A binder for this site on a nitroreductase from Actinomycetota faces a mixed surface. Nonpolar side chains that could be shielded from water lie among charges of both signs and exposed backbone groups, which are costly to bury without a partner.

The target sequence is: MDVREINKRVIAQYRAGAEIEGMRRDRLLLLTTTGRRSGAPHTTPMMFHRDGDRVLVIASNQGAPRHPEWYLNLSADPAVTVELGDETYSATAQPLRDEDYDRVWADITRRYPFFADHEKQAGRTIPVVALRRMP

The starting design, a helical minibinder of 80 residues, is: EEEEEEEEELSEEELYREFRKYMDFFQKHRDEFRELFGEEDIEFLDQMFYEDDPKSIKFFLKILKQAAKELKKELEAAKQ

Structure prediction before any mutation:
Amino acid sequence: MDVREINKRVIAQYRAGAEIEGMRRDRLLLLTTTGRRSGAPHTTPMMFHRDGDRVLVIASNQGAPRHPEWYLNLSADPAVTVELGDETYSATAQPLRDEDYDRVWADITRRYPFFADHEKQAGRTIPVVALRRMP
Amino acid sequence: EEEEEEEEELSEEELYREFRKYMDFFQKHRDEFRELFGEEDIEFLDQMFYEDDPKSIKFFLKILKQAAKELKKELEAAKQ
């Protein structure tokens, strides 16, 4: 229950195929972005969503007014690494726009109403990012 | 009849309200939390999005409460 080292612990458990207390492994991926200041890799476990063949991640930051660091990183360098289940692959991160965003956001908030609360609390449009597998 | 089960008599609405309360405290003191616990672990807490599962929220609420307790002790010590 200690917050110290929780990020590393969850990453290790995910990679080992182990159960993760309080979380469902099958709803998570690991996203590795390049730190926009350091240039170092940063790996973050996060919930993902599917829309057809697309894998989506949501930059809600729990309703905070600021974007998550991983979103700022991928905005600077969209080349990312995705670990999803037992696969590891390179992807291009692409925020959704316009009608595509509106449709997906409506579906997401219908399924998970708390994201609408996050949008209201944040006072900003919550980005939805597609992780497009590179050929 | 676990001790935690008796402490978890909160309704779903009360549980979400309690979780939001500690998330608000976390966000208000994010810089202090980052200094105390480190950026990577604090960013992990920002990615908690399990508000559709009361068991997950209960788990993360325990983490937030423990972290808040530690920060409050640190802030009190700094007043000296």

All structures and effects on binding described here are computed predictions, not laboratory measurements. Each mutant is made from the incumbent, the best design so far, and compared with it. Mutations always refer to the binder.

## Mutant 1

What do F59->L and E70->K, both in helix 3, do?

The predicted effect is negative. Binder F59 rests against target M1, E21, G22 and M23, whereas leucine reaches only G22. Binder E70 forms a salt bridge with target R4, and lysine puts a like charge there instead. Either change could account for the decline.

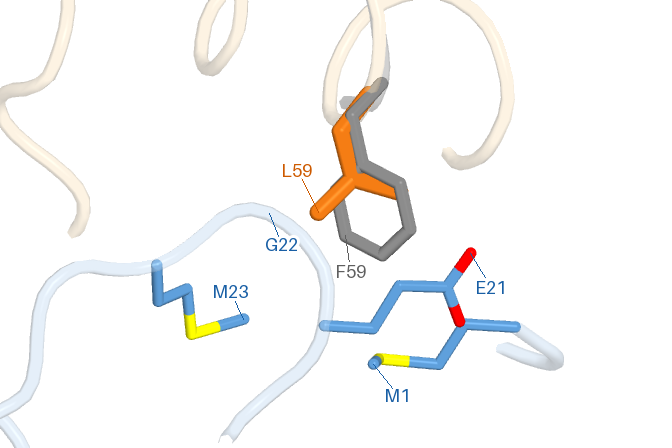
F59->L is shown with the old side chain in gray, the new in orange, and target M1, E21, G22 and M23 in blue. Each close-up shows one of several predicted models, with close polar atoms joined by dashes; the text follows the consensus of the predictions, so the two can differ.

## Mutant 2

What if F59->L is paired with R20->Q in helix 1?

This mutant is expected to be a weaker binder. Position 20 only grazes target Q121 with either side chain, while L59 keeps target M1 and G22 but loses E21 and M23. The recurring loss suggests that leucine covers this patch less well than a broad ring.

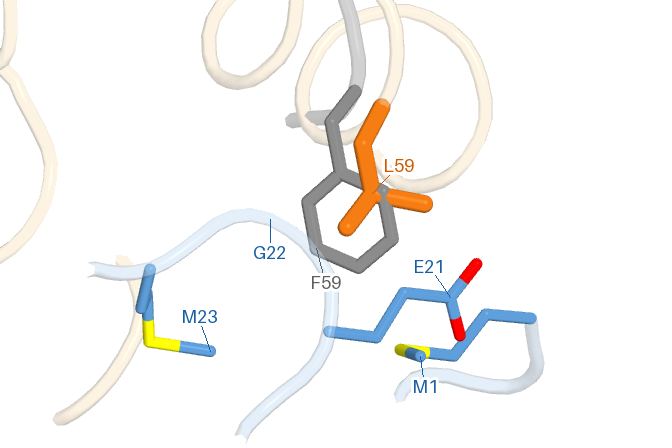
F59->L is shown beside target M1, E21, G22 and M23.

## Mutant 3

How does R20->H fare with D41->K in helix 2?

The pair is computed to be strongly unfavorable. Binder D41 hydrogen-bonds to the backbone of target E5, I6 and N7, near the start of a helix, where an acidic side chain is generally welcome. Lysine cannot accept such bonds. That explanation remains an inference, since the mutant cannot be placed reliably on the target.

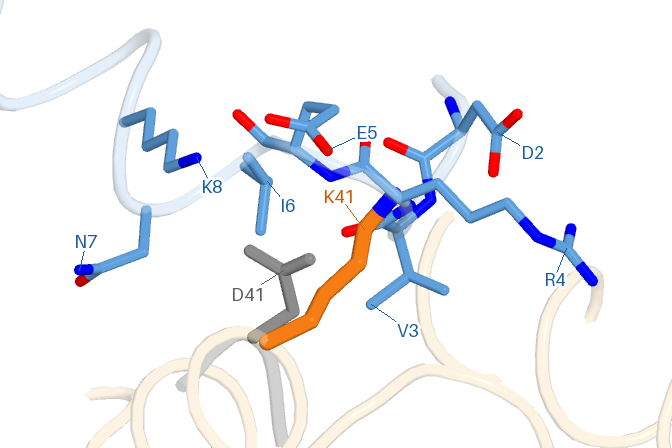
D41->K is laid onto the incumbent's pose, beside target D2 through K8.

## Mutant 4

What follows from Y50->T and E51->K, in the loop after helix 2?

The predicted effect is negative. Neither original residue engages the target much in this pose. Binder T50 brushes target Q62, while K51 sits near the positive target R27. Repulsion is a plausible cause, although the two mutations are not separated.

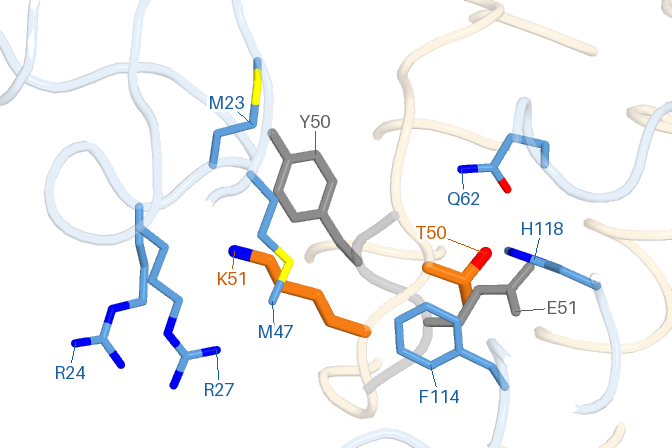
Y50->T and E51->K appear with target residues including R27, Q62 and F114.

## Mutant 5

How do E40->H in helix 2 and E51->W affect the design?

They are computed to be unfavorable. Position 40 trades contact with target N7 for H42, and neighboring binder D41 loses its hold on target V3 and E5. Tryptophan, like the glutamate before it, merely skims target F114, so its bulk seems to offer no compensation.

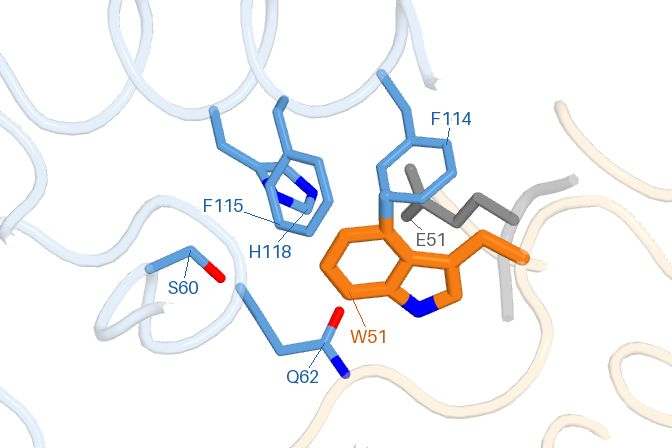
E51->W is shown near target Q62, F114, F115 and H118.

## Mutant 6

What comes of exchanging acids, with E43->D in helix 2 and D52->E in the loop?

The mutant is expected to be a weaker binder. D43 hydrogen-bonds to the backbone of target E69 as well as W70, but binder D41 loses its bonds to the backbone of target E5 and I6. Position 52 gives up faint contact with target Y112 and F114. The losses may outweigh the local gain.

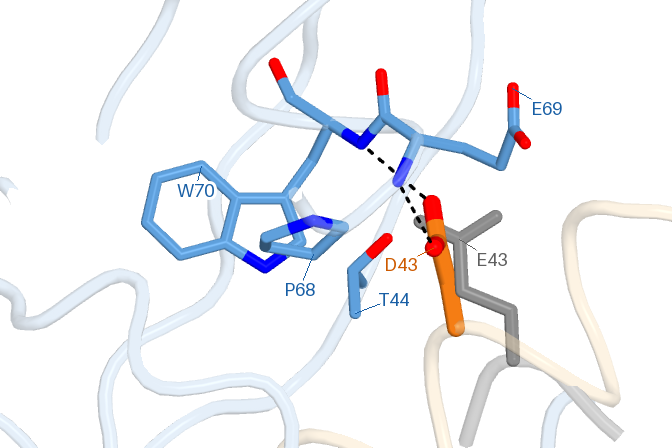
E43->D is shown with target T44, P68, E69 and W70.

## Mutant 7

What is the effect of R20->V with E40->Q?

The predicted effect is negative. Valine loses a marginal contact with target Q121. Binder E40 lies against target N7, whereas glutamine only grazes N7, H42 and T43. These small changes do not clearly explain the result.

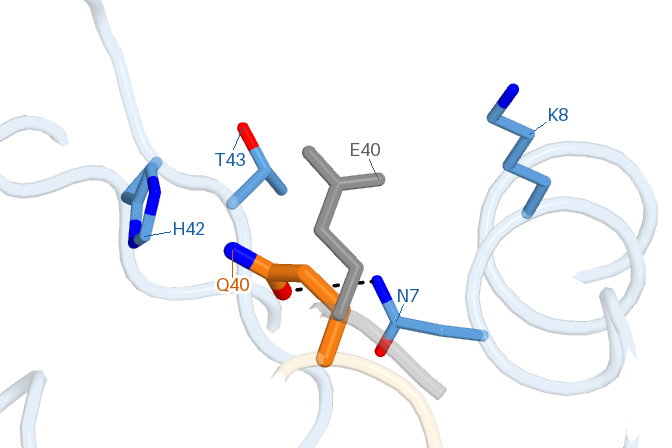
E40->Q appears beside target N7, K8, H42 and T43.

## Mutant 8

How does the design respond to R30->Y in helix 1 and Q47->S in helix 2?

It is expected to be a stronger binder, and both mutations enter the incumbent. Binder R30 has no stable partner, but tyrosine lies against target R66 and E69, and nearby binder Q27 gains hydrogen bonds to target N61 and R66. Serine trades glutamine's bond to target W70 for one to the P45 backbone and touches M46. Either site may supply the benefit, which comes despite some lost contacts at binder D41.

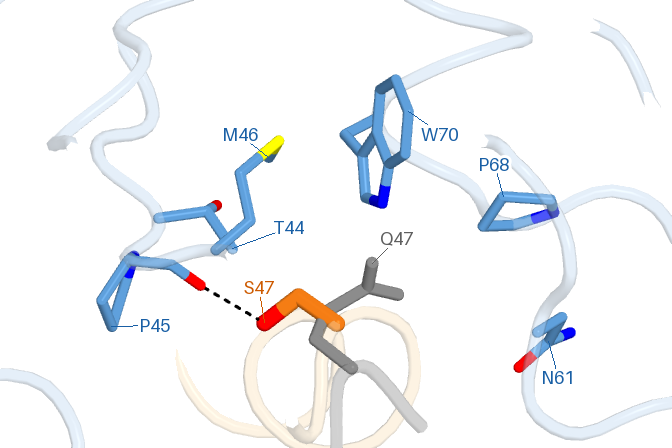
Q47->S is shown among target residues including P45, M46 and W70.

## Mutant 9

What happens with S56->N and F59->R in helix 3?

The predicted effect is strongly negative. Asparagine preserves serine's hydrogen bond to the target G22 backbone. Arginine gains a salt bridge with target E21 but abandons M1, G22 and M23. An ion pair seems a poor replacement for the ring's nonpolar contact, though the asparagine may contribute too.

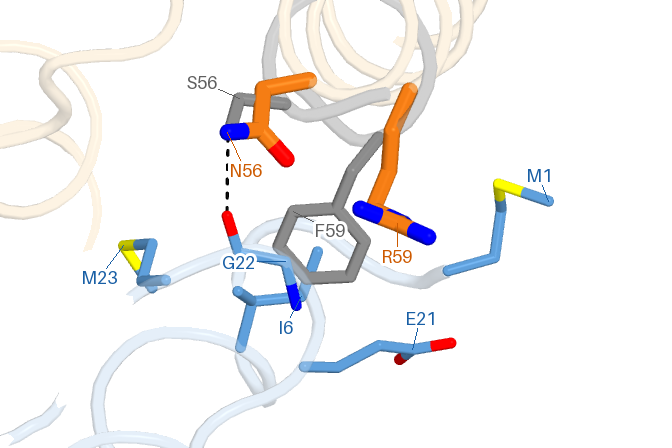
F59->R and S56->N appear with target M1, I6, E21, G22 and M23.

## Mutant 10

How do F44->M in helix 2, E51->K in the loop and I63->L in helix 3 combine?

They are computed to be strongly unfavorable. Methionine retains target I6, N7 and P45 but misses V10, and leucine exchanges target I6 for M1. Lysine breaks the salt bridge that binder E51 now makes with target R27. Poorer nonpolar fit and the lost charge pair could both matter.

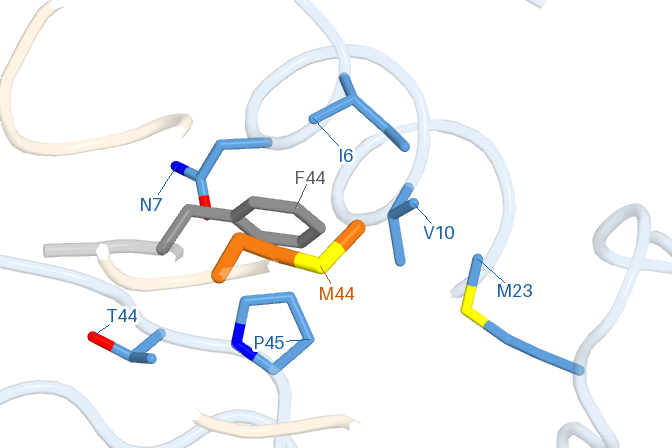
F44->M is shown with target residues including I6, N7, V10 and P45.

## Mutant 11

What do R34->A in helix 1 and E39->P in helix 2 bring?

The mutant is expected to be a weaker binder. Alanine removes a like charge near target R37, but also the contact with it. Proline loses glutamate's salt bridge to that arginine and its contact with target H42. Neither new residue finds a steady partner, which probably outweighs any relief from repulsion.

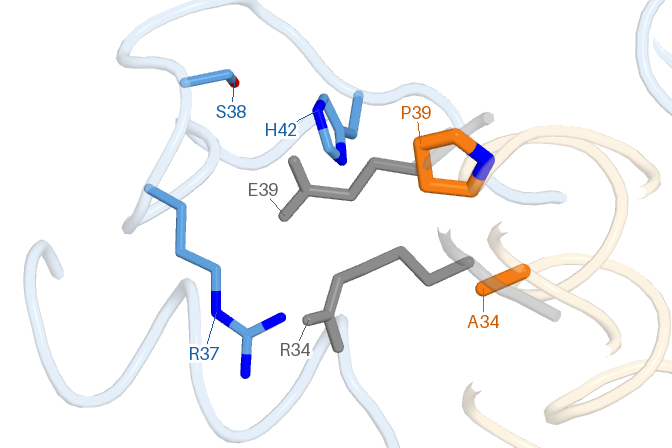
E39->P and R34->A appear beside target R37, S38 and H42.

## Mutant 12

What results when Y30->E accompanies F59->L?

The predicted effect is strongly negative. Glutamate forms a salt bridge with target R66 but also approaches the negative E69, where neutral tyrosine can lie against both. Binder Q27 loses its bonds to target N61 and R66, and L59 scarcely reaches target E21 and G22. Both helices 1 and 3 thus appear to lose grip.

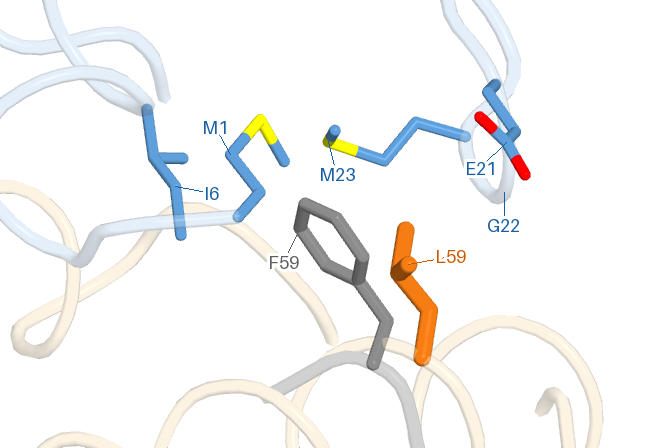
F59->L is shown near target M1, I6, E21, G22 and M23.

## Mutant 13

How does Q27->R in helix 1 fare with E43->D?

The pair is computed to be favorable, and this mutant becomes the incumbent. The pose shifts. Arginine hydrogen-bonds to target Q121 and the Q62 backbone, while binder Y30 takes over bonding to target N61. Aspartate exchanges glutamate's bonds to target H42 and N73 for bonds to the backbone of E69 and W70. E43->D also occurs in the unfavorable mutant 6, so its value may depend on context, or the arginine may supply the gain.

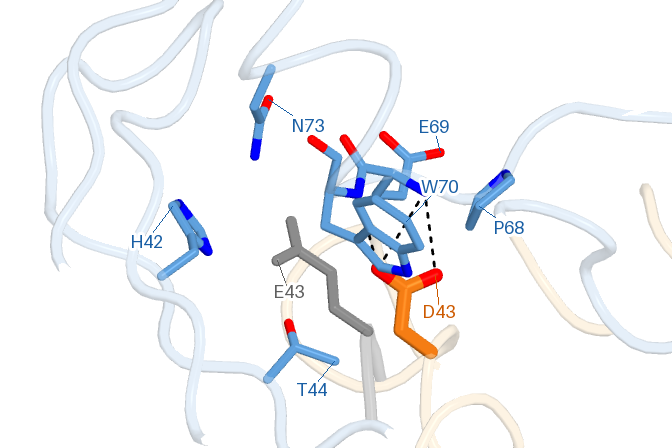
E43->D appears with target residues including H42, E69, W70 and N73.

## Mutant 14

What about F37->L in helix 1, with E40->D and D46->G in helix 2?

The predicted effect is positive, and all three are carried forward. Binder E40 hardly meets target H42, whereas D40 hydrogen-bonds to it and, through its own backbone, to target N7. Leucine keeps target V3 but loses R4, and glycine gives up a bond to target W70. Smaller side chains may let helix 2 settle better, as binder D41, D43 and F44 all gain contacts, but no mutation can be credited alone.

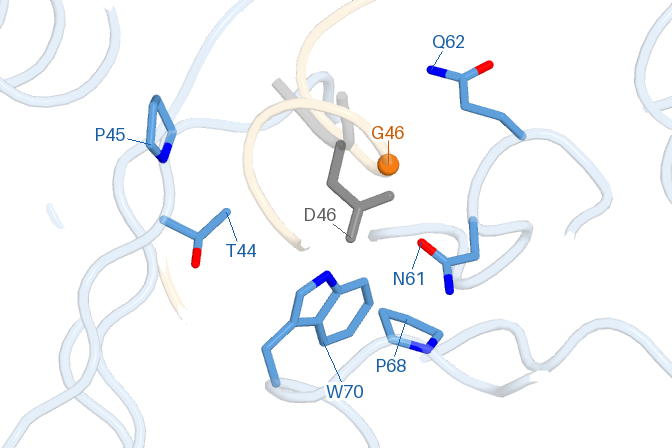
D46->G is shown among target residues including N61, Q62 and W70.

## Mutant 15

What is the consequence of Y50->K with S56->G?

The mutant is expected to be a much weaker binder. In the incumbent, Y50 now nestles against target M47, Y112, F114 and F115, a largely aromatic patch suited to a ring. Lysine makes no lasting contact, glycine loses serine's bond to the target G22 backbone, and the pose moves. Both losses plausibly contribute.

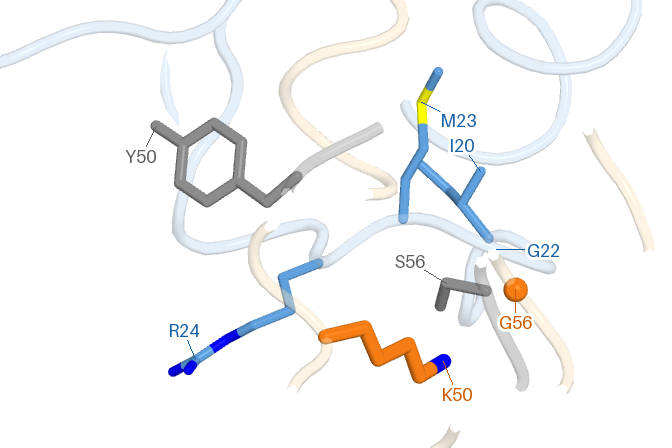
Y50->K and S56->G are shown with the old binder laid onto the new pose, near target I20, G22, M23 and R24.

## Mutant 16

How do E39->W in helix 2 and Q66->M in helix 3 perform?

They are computed to be unfavorable. Tryptophan still touches target H42 and E69 but lacks glutamate's hydrogen bond to H42, and binder D40 loses its backbone bond to target N7. Methionine extends contact from target M1 to D2 and V3, apparently too little to repay the lost bonds.

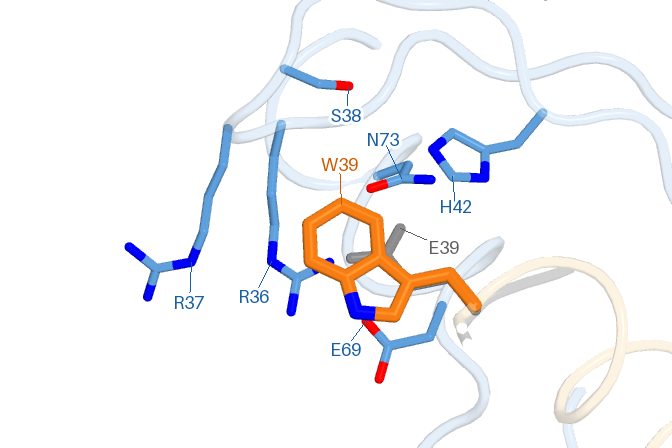
E39->W appears beside target residues including R37, H42 and E69.

## Mutant 17

What do E1->D at the amino terminus and Y16->D and E32->D in helix 1 change?

The predicted effect is about neutral, and the incumbent stays. None of these positions has a steady target contact before or after, which fits the outcome.

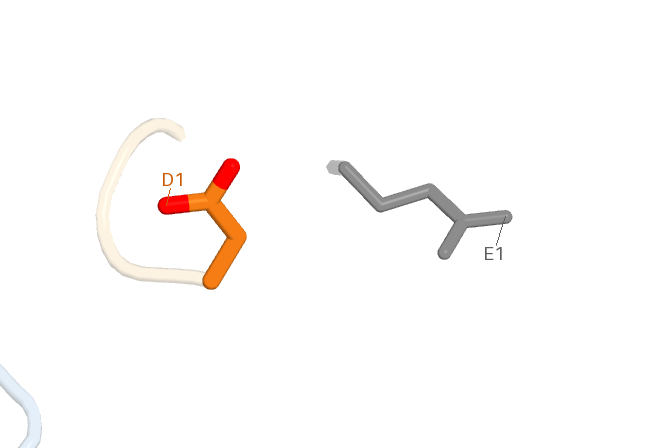
E1->D is shown with the old binder laid onto the new pose and no target residue close enough to draw.

## What the predictions favor

The best design is mutant 14, which is expected to be a much stronger binder than the start. It carries Q27->R, R30->Y, F37->L, E40->D, E43->D, D46->G and Q47->S.

Its sequence is: EEEEEEEEELSEEELYREFRKYMDFFRKHYDEFRELLGEDDIDFLGSMFYEDDPKSIKFFLKILKQAAKELKKELEAAKQ

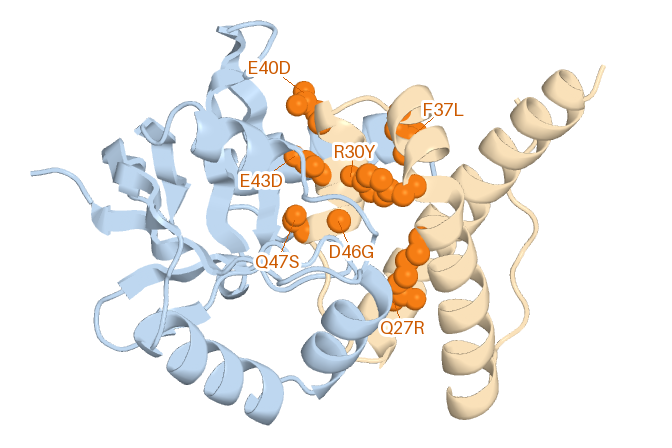
The final complex has the target in pale blue, the binder in pale orange, and side chains that differ from the start as orange spheres.

Because the mutations come in groups, preferences at single positions are inferences. The predictions favor aromatic rings on three largely nonpolar patches: binder F44 against target I6, V10 and P45; binder Y50 against target M47, Y112, F114 and F115; and binder F59 against target M1, I6 and the E21 and G22 loop.

Along helix 2, they favor acidic hydrogen-bond acceptors, with E39 and D40 at target H42, D41 at target N7, and D43 at the backbone of target E69 and W70, followed by small residues at 46 and 47. On helix 1, a long donor at 27 and tyrosine at 30 engage the target loop from N61 to R66, while serine at 56 on helix 3 bonds to the target G22 backbone.

The predictions disfavor designs that replace those rings with smaller or charged side chains, put lysine at binder positions 41, 51 or 70, or give up the hydrogen bond at 39 for bulk.